# Fitting a minibinder to a PrcB C-terminal domain-containing protein

The surface covered by this binder consisted of a short helix, a long loop containing several prolines, and the beginning of another helix. It mixed hydrophobic side chains with lysines, glutamates and exposed backbone groups. It belonged to a PrcB C-terminal domain-containing protein from Tumebacillus avium.

Target sequence: MFGDSRGMKVVRRKRFLIVVFLLCATTVSGCSNQGEQVPFEILLNGVDRAVWFQDTADPGALYVPLASKEDLASYVTGIEERQKETPFPPAELKQIEFDQEVGVYLTQGHKGFQEYWVEVERIEKQGQQVSVLANVTQPKGAAADMSSYRVTLLKLKKSDLPHGNVKFVFYDQDGKVLAEKSVTL

The binder was a 65-residue miniprotein of three helices, with the first and second facing the target.

Starting sequence: PSEIEKRFLKLAAKIIELRMDGHMTGGDRMEFQRLVREFRRNPNEENLEKVRRFLERLQARAAAQ

Backbone model:
């Protein structure tokens, strides 16, 4: 019943086995419901920039895409409107070529302890959404020995992102949404 | 954003670039802040023109250096 047929069945049994093998190979396509990873370049990774936002008002947590110089200007002028003394924008922002690149800026704001920061684990895209998956470090207790303002700044190529109206969603390690913002790419 | 606000942000972006390049004094930064506040309170052509003239003055001084 197993007439296993090494030679004489080569033509017909190989055709059958090849067809079955090919059908099995064609039925296993990748899982497309996962987000596709988006490469990014780190410009700042949890770097203390306290001198930038040291004044009368903590700007608070901020999680934003910067798709243009105008996006950057909107952010900076919003801070200048609220503050007595104008913060100096990070020089690393000059490394973003907004014609071809998008910035991603993350901070928990001004904190009283150095153990506050945000790191990006990965960035994924699916449809018109870009998900920024972050690890957010939080302090123990309320007492603080040293204040900090830690910034993470990345850049992405626009060619790796969806075109049109794109929604950036920032998540922490527990899957909580930190912020959402749409930009046109 | 409104059309007048888009025009404001284009001017502001150029001013911020000049700041990042070291072309603004402390007095310039204070004047820019006043112009931003004035425009935000009253987003009109007159206040936008003040921002445009400020940018032109900065550009002229940067070019003279």
């Amino acid at each position: 019943m197993f007439g296993d047929s090494r030679g004489m069945k080569v033509v017909r049994r190989k055709r059958f086995l090849i067809v079955v093998f090919l059908l099995c190979a064609t039925t296993v396509s990748g899982c497309s419901n996962q987000g596709e990873q988006v490469p990014f370049e780190i410009l700042l990774n949890g770097v203390d920039r306290a001198v930038w936002f040291q004044d009368t008002a903590d700007p608070g947590a901020l999680y934003v895409p910067l798709a243009s110089k105008e996006d950057l200007a909107s952010y900076v002028t919003g801070i200048e409107e609220r503050q007595k003394e104008t913060p100096f924008p990070p020089a690393e922002l000059k490394q973003i070529e907004f014609d071809q690149e998008v910035g991603v800026y993350l901070t928990q704001g001004h904190k009283g302890f150095q153990e506050y920061w945000v790191e990006v684990e990965r960035i994924e895209k699916q449809g018109q959404q870009v998900s920024v998956l972050a690890n957010v470090t939080q302090p123990k207790g309320a007492a603080a020995d040293m204040s900090s303002y830690r910034v993470t700044l990345l850049k992405l190529k626009k060619s790796d992102l969806p075109h049109g109206n794109v929604k950036f969603v920032f998540y922490d390690q527990d899957g909580k949404v930190l912020a959402e913002k749409s930009v046109t790419l | 954003p409104s059309e007048i606000e888009k025009r404001f942000l284009k001017l502001a972006a150029k001013i911020i670039e000049l700041r990042m390049d070291g072309h603004m004094t402390g007095g310039d930064r204070m004047e820019f802040q006043r112009l931003v506040r004035e425009f935000r309170r009253n987003p009109n052509e007159e206040n936008l023109e003040k921002v445009r003239r400020f940018l032109e003055r900065l550009q002229a001084r940067a070019a003279a250096q």

Each step made one or more replacements in the working design, meaning the best binder up to that point. All structures and outcomes here reflect a computer model's assessment of the interface, and none was measured in a laboratory.

## The ends of the second helix

The first step was Arg40→Leu. The binder's arginine had donated a hydrogen bond to target Thr77 and rested against Glu81. Predicted binding was far weaker, and the starting design was retained. The variant could not be placed reliably on the target, so no new contacts could be read. Leucine's side chain cannot form hydrogen bonds, and losing that polar link may have been the cost.

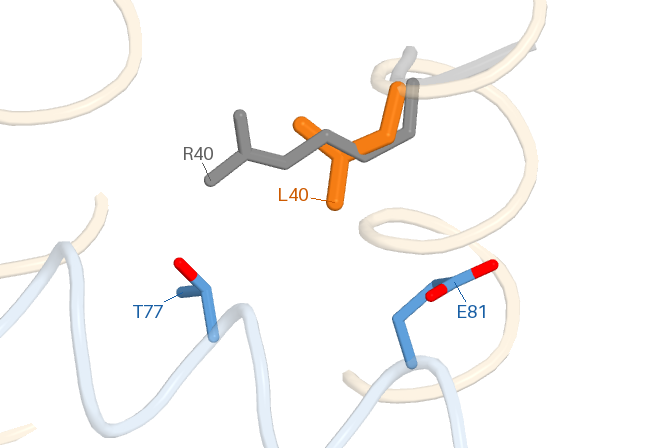
Arg40→Leu beside target Thr77 and Glu81, with the old side chain in gray, the new one in orange and target residues in blue. The close-ups each come from a single predicted structure, whose polar contacts are dashed; the text counts only contacts that most of the models share.

Near the other end of that helix, Arg29→Trp replaced a binder residue that had no stable contact with the target. This variant was predicted to bind better and became the working design. The tryptophan lay against target Val76 and Phe88, probably covering a hydrophobic patch that suited an indole ring more than a charged group. The binder also shifted: its Glu5, Phe8 and Leu9 reached target Ile79, while its Arg19 gave up a salt bridge to target Glu80.

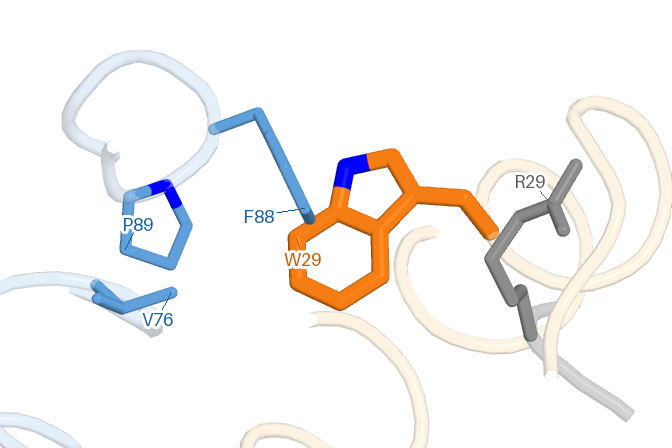
Arg29→Trp with target Val76, Phe88 and Pro89.

## Along the target's helix

Next came Leu9→Phe, Arg19→Lys and Arg37→His together. Binder Leu9 had touched target Glu70, Ala73, Ser74 and Ile79, Arg19 had leaned on target Phe88, and Arg37 had formed a salt bridge with target Glu85. The combination was far inferior by the score and was dropped. No dependable binding position emerged. A ring may have crowded the target's helix, or the shorter replacements for arginine may have fallen short of their partners.

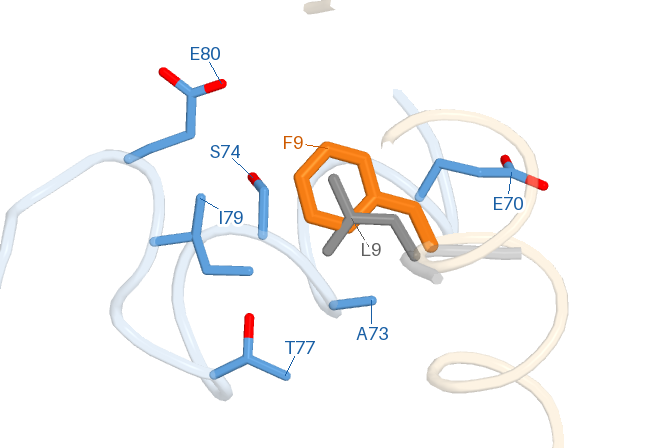
Leu9→Phe among target residues including Glu70, Ala73, Ser74 and Ile79.

Another step combined Phe8→Arg, Ala12→Leu and Arg40→Lys. Binder Phe8 had covered target Thr77 and Ile79, and Ala12 had grazed target Ala73 and Thr77. Arg40 had lain along target Gly78 and Ile79, hydrogen bonding to the backbone of Gly78 and Gln83. The set was predicted to impair binding severely and was not kept. With the complex unresolved, lost aromatic packing, crowding at position 12 and lysine's more limited hydrogen bonding were all possible causes.

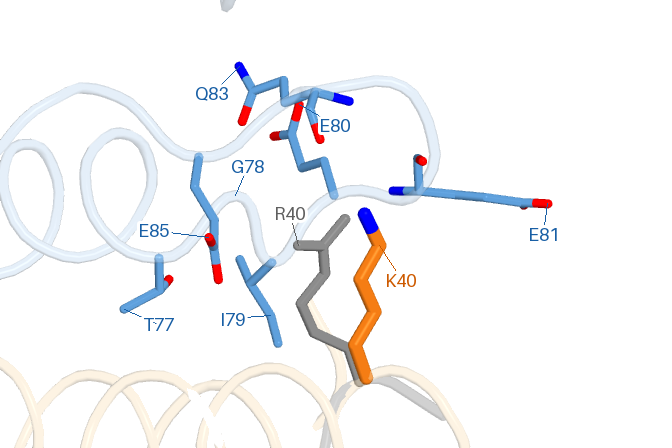
Arg40→Lys, with the variant laid onto the earlier design's pose, near target Thr77, Gly78, Ile79 and Gln83.

Leu9→Tyr, Ala12→Trp and Ile16→Asn all fell on the binder's first helix. Leu9 had met target Glu70, Ala73, Ser74 and Ile79, Ala12 had brushed target Ala73 and Thr77, and Ile16 had sat on target Ala73 and Val76. The variant was predicted to bind much worse, leaving the working design unchanged. Its placement was uncertain. Large rings between closely spaced helices, together with an amide facing nonpolar side chains, plausibly spoiled the fit.

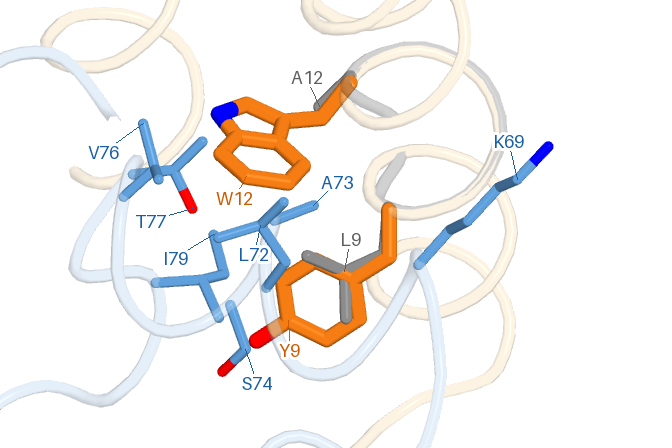
Leu9→Tyr and Ala12→Trp, overlaid on the earlier design's pose, near target Ala73, Ser74, Val76 and Thr77.

Ala12→Val then changed only the binder alanine that skimmed target Ala73 and Thr77. It was predicted to be strongly deleterious, so alanine stayed. Valine made fuller contact with those same residues, and binder Ile16 gained target Leu72, so the contacts alone did not explain the result. Valine's branched side chain is less favorable in a helix, and it may also have been too wide for this gap.

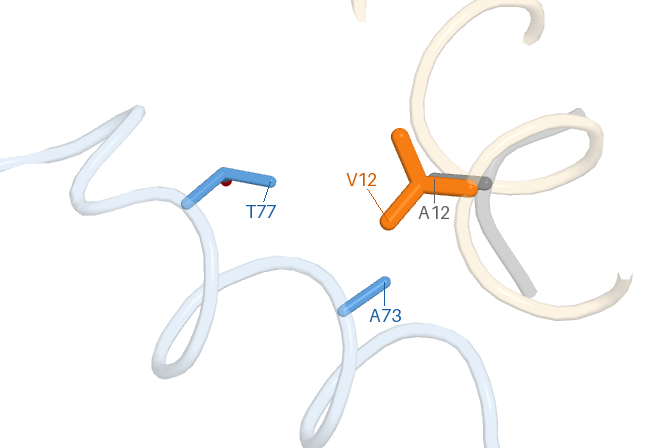
Ala12→Val facing target Ala73 and Thr77.

The following step joined Ile16→Leu, Trp29→Arg and Phe54→Leu. Binder Ile16 had contacted target Ala73 and Val76, Trp29 had covered target Val76 and Phe88, and Phe54, on the third helix, had no lasting target contact. Predicted binding was much weaker, and the variant was discarded. Leu16 kept the isoleucine's partners and added target Leu72, but Arg29 and Leu54 found none, and the binder's first helix moved off target Ile79. Removing the tryptophan probably contributed, given its earlier effect alone.

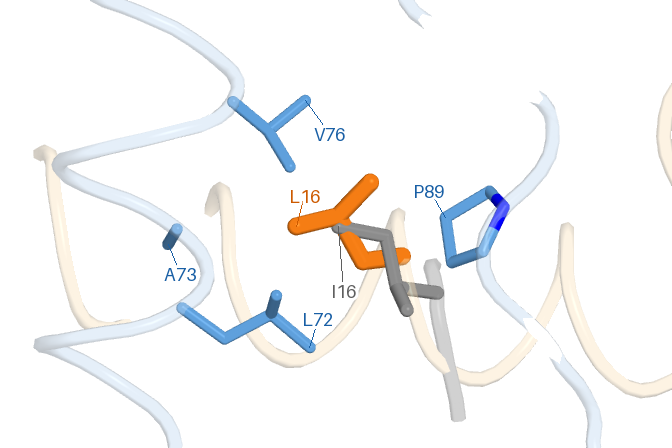
Ile16→Leu with target Leu72, Ala73, Val76 and Pro89.

## Between the target's helix and loop

Lys14→Asp, Asp28→Glu and Gln33→Phe were tried next. Binder Lys14 and Asp28 had no regular partners on the target, and Gln33 had only just reached target Glu85. The result was superior by the score, and all three replacements were carried forward.

Phe33 settled against target Val76, Ile79, Thr86 and Pro87, while Asp14 grazed target Lys69 and Glu28 stayed free. In the shifted pose, the first helix left target Ile79. Binder Trp29 and Arg37 gained hydrogen bonds to the target backbone at Pro87 and Gln83, respectively, and Arg40 regained its bond to target Thr77. A ring bridging helix and loop seemed the likeliest benefit, although this step did not isolate it.

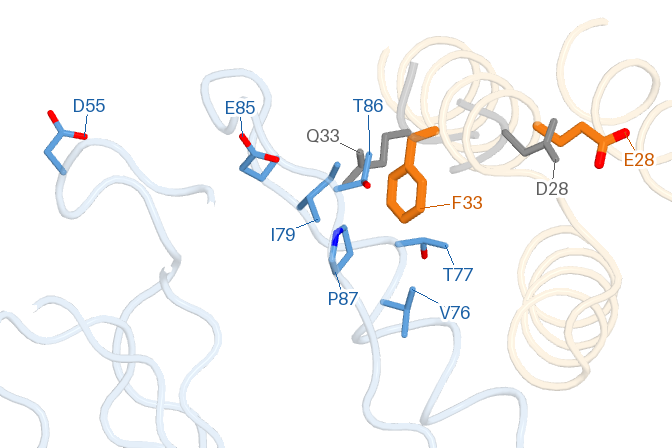
Gln33→Phe and Asp28→Glu with target residues including Asp55, Val76, Ile79, Thr86 and Pro87.

Phe8→Trp enlarged the binder ring that rested on target Thr77. The replacement was predicted to be roughly neutral, and the working design kept phenylalanine. Tryptophan touched the same threonine, while binder Leu9 lost contact with target Glu70. The additional ring area apparently found nothing useful to cover.

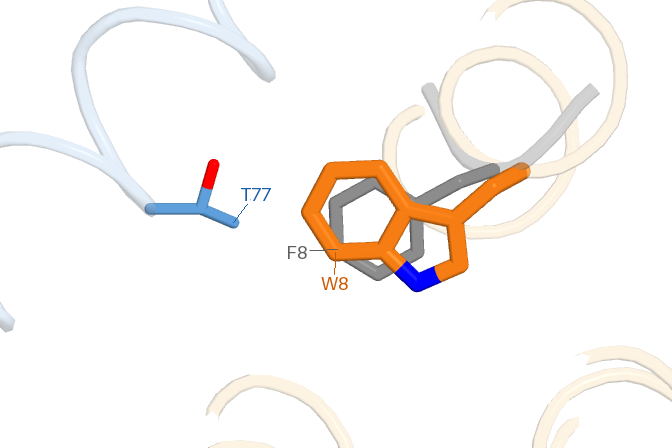
Phe8→Trp beside target Thr77.

Ile16→Ser, Trp29→His and Arg37→Val followed. Binder Ile16 had met target Ala73 and Val76. Trp29 had touched target Val76 and Pro89 and bonded to the Pro87 backbone, while Arg37 had touched target Ile79 and bonded to the Gln83 backbone. This trio was predicted to bind far worse and was set aside. It had no trustworthy pose. Each new side chain was smaller, so the binder probably lost packing at several places at once.

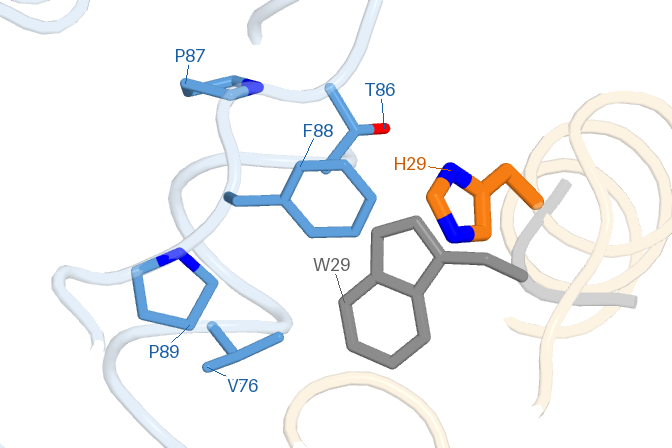
Trp29→His near target Val76, Thr86, Pro87, Phe88 and Pro89.

The next replacements were Ala12→Ser, Ala13→Val and Phe33→Val. Binder Ala12 had lightly touched target Ala73 and Thr77, Ala13 had met target Lys69, and Phe33 had spanned target Val76, Ile79, Thr86 and Pro87. By the score, the variant was greatly inferior, and it was rejected. Ser12 and Val13 kept the alanines' contacts, but Val33 merely brushed target Thr86. Binder Trp29 and Arg37 lost their bonds to the target backbone, though Trp29 gained target Phe88. The missing ring was the most visible suspect among the three replacements.

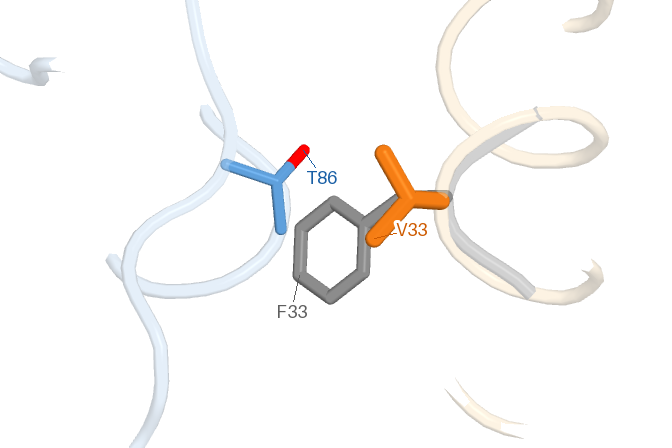
Phe33→Val beside target Thr86, with the old binder laid onto the new pose.

Phe33→Arg, made alone, exchanged that same binder ring lying across target Val76, Ile79, Thr86 and Pro87. Predicted binding was weaker, and phenylalanine remained. Arginine lay along target Glu85 and Thr86, hydrogen bonding to Thr86 and the Lys84 backbone, while binder Trp29 and Arg37 again lost their backbone bonds. New polar contacts apparently could not make up for leaving the target's valine and isoleucine without the ring.

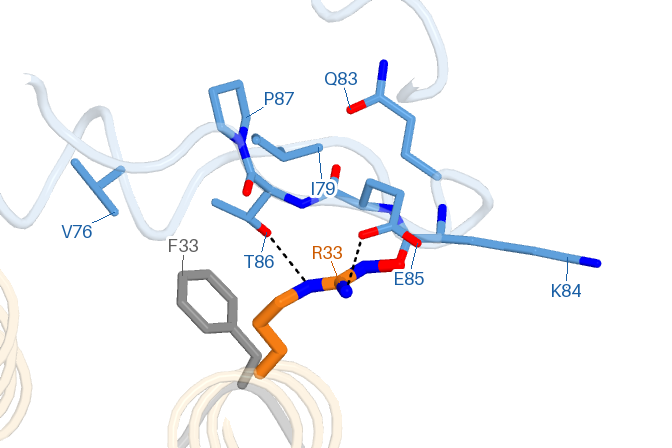
Phe33→Arg with target residues including Val76, Ile79, Lys84, Glu85 and Thr86.

Asp14→Lys and Phe33→Gln restored two starting residues, accompanied by Gly26→Ala. Binder Asp14 had grazed target Lys69, Gly26 had no persistent contact, and Phe33 had linked target Val76 and Ile79 with Thr86 and Pro87. The step was predicted to impair binding and was not adopted. Lys14 and Ala26 stayed unengaged, and Gln33 only skimmed target Gln54 and Glu85. The first helix regained target Ile79, but binder Trp29, Arg37 and Arg40 lost bonds to the target backbone. This fitted the idea that Phe33 helped align its neighbors.

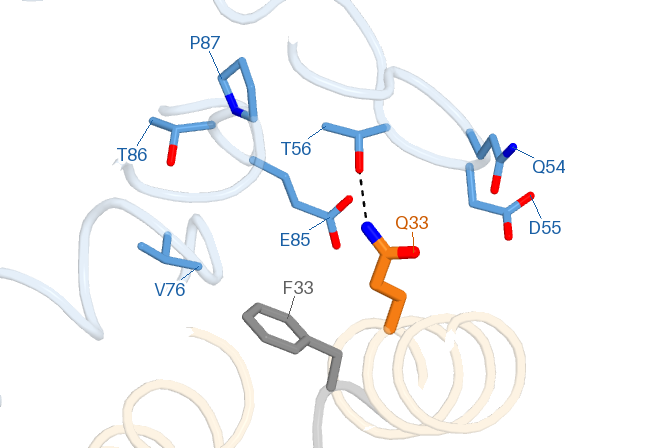
Phe33→Gln near target residues including Gln54, Val76, Glu85 and Thr86.

## Around target Val76 and Thr77

Ile16→Ala, Met30→Phe and Arg41→Lys made up the next step. Binder Ile16 had rested on target Ala73 and Val76, Met30 had faint contact with target Thr86, and Arg41 had paired with target Glu81. Together they were predicted to be highly deleterious, and none was kept. The binder could not be positioned with confidence. Alanine may have left a hydrophobic gap, although the new ring or an altered salt bridge could also have mattered.

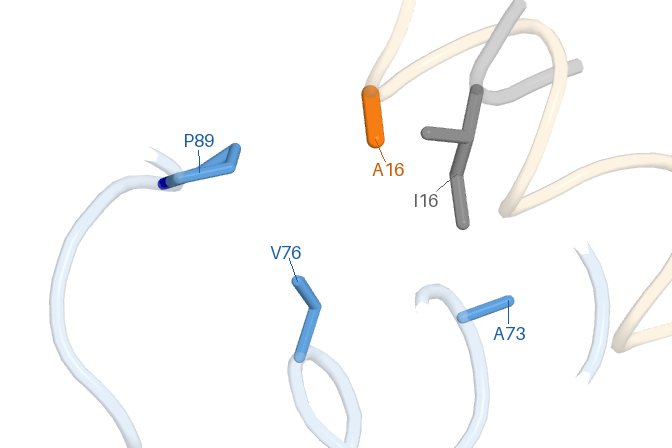
Ile16→Ala with target Ala73, Val76 and Pro89.

Val36→Leu added one carbon to a binder side chain that sat against target Thr77. Predicted binding became far weaker, so the working design retained valine. Leucine still touched the threonine, but binder Phe8 no longer did, and Phe33 lost target Val76 and Ile79. The longer side chain may have acted as a wedge, lifting its neighbors off the surface.

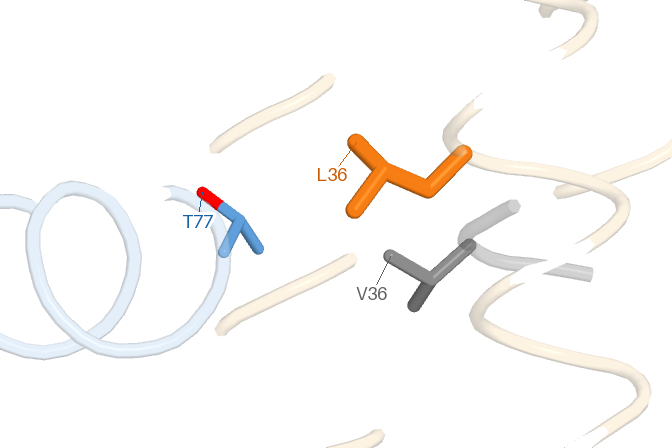
Val36→Leu against target Thr77.

## The prolines and flanking lysines

Arg19→Tyr, Met20→Leu and Arg61→Glu came together. Binder Arg19 had only grazed target Phe88, Met20 had contacted target Leu93 and Lys94, and Arg61 had no stable target partner. The combination was predicted to improve binding and became the working design.

Tyr19 lay against target Pro89, Leu20 kept target Leu93, and Glu61 remained out of contact. Binder Trp29 gained target Phe88, Val36 gained target Ile79, and Arg37 bonded to the backbone of target Lys84, while Leu9 lost target Glu70. Aromatic rings often stack well on proline, which offered one explanation, but no replacement here was tested separately.

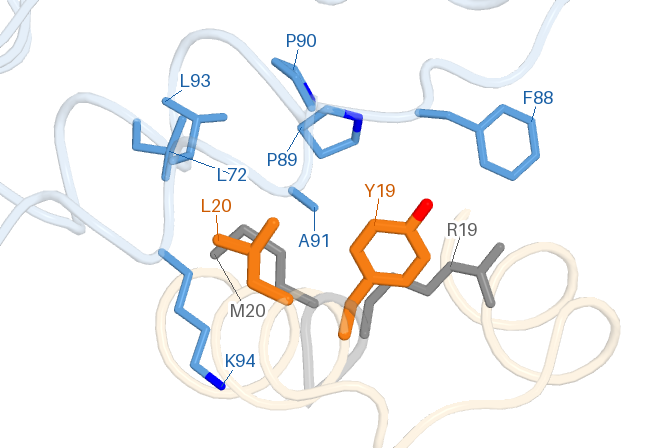
Met20→Leu and Arg19→Tyr near target residues including Phe88, Pro89, Leu93 and Lys94.

Glu17→Asp shortened the binder side chain that formed a salt bridge with target Lys69. Predicted binding was essentially unchanged, and glutamate stayed. Aspartate preserved the bridge and also rested against the lysine, whose flexibility probably let it accommodate either length.

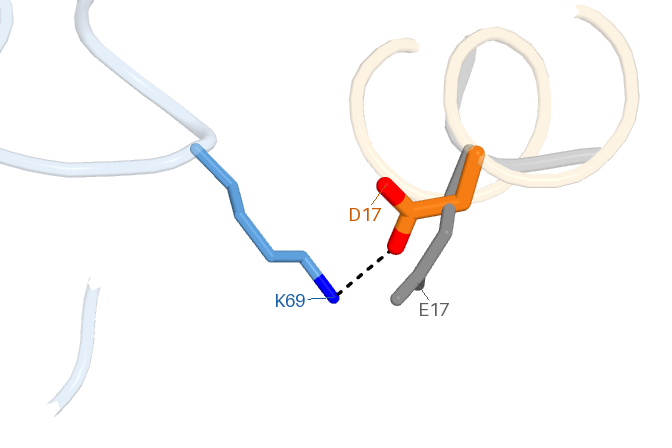
Glu17→Asp beside target Lys69.

Ile16→Val, Tyr19→Arg and Asp21→Pro were then combined. Binder Ile16 had touched target Ala73 and Val76, Tyr19 had covered target Pro89, and Asp21 had formed a salt bridge with target Lys94. The variant was predicted to bind much worse and was abandoned. No reliable arrangement was found. Proline removed a charge and may have distorted the end of the helix, while the other replacements could have reduced packing.

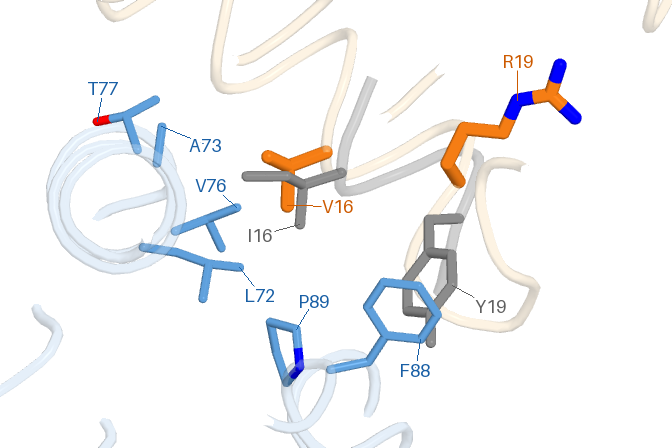
Ile16→Val and Tyr19→Arg with target residues including Ala73, Val76, Phe88 and Pro89.

## The whole interface

The best design overall carried Lys14→Asp, Arg19→Tyr, Met20→Leu, Asp28→Glu, Arg29→Trp, Gln33→Phe and Arg61→Glu. Its predicted binding was far stronger than that of the starting design, and its interface was modelled with confidence.

Final sequence: PSEIEKRFLKLAADIIELYLDGHMTGGEWMEFFRLVREFRRNPNEENLEKVRRFLERLQAEAAAQ

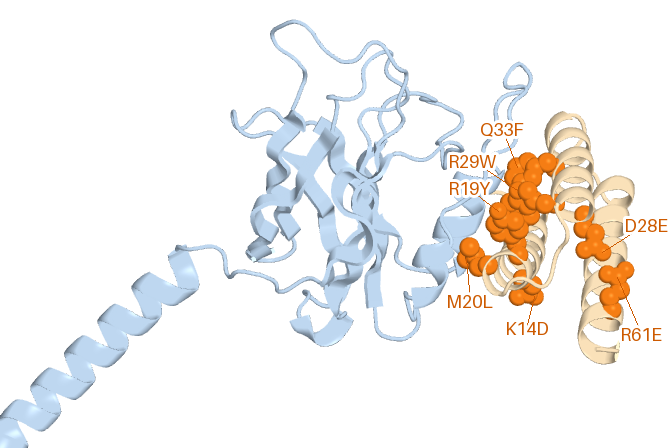
The final complex, with the target in pale blue, the binder in pale orange and side chains that differ from the start as orange spheres.

The predictions favored aromatic binder residues between the target's helix and loop: Trp29 over target Val76, Phe88 and Pro89, and Phe33 over target Val76, Ile79, Thr86 and Pro87. Single replacements supported both. Hydrophobic Ile16, Tyr19 and Leu20 extended the binder's footprint toward target Leu93, though their evidence came only from combined replacements.

Around this center, the favored design used Arg37 and Arg40 to hydrogen bond to the target backbone, and Arg41 to pair with target Glu81. Acidic binder residues at 14, 17 and 21 faced target Lys69 and Lys94. Position 17 accepted either acid, and position 8 either phenylalanine or tryptophan.

The predictions argued against leucine at binder position 40, against giving up the rings at 29 and 33, and against added bulk opposite target Ala73 and Thr77. There they favored the compact Ala12 and Val36, where even a modest increase in size greatly weakened predicted binding.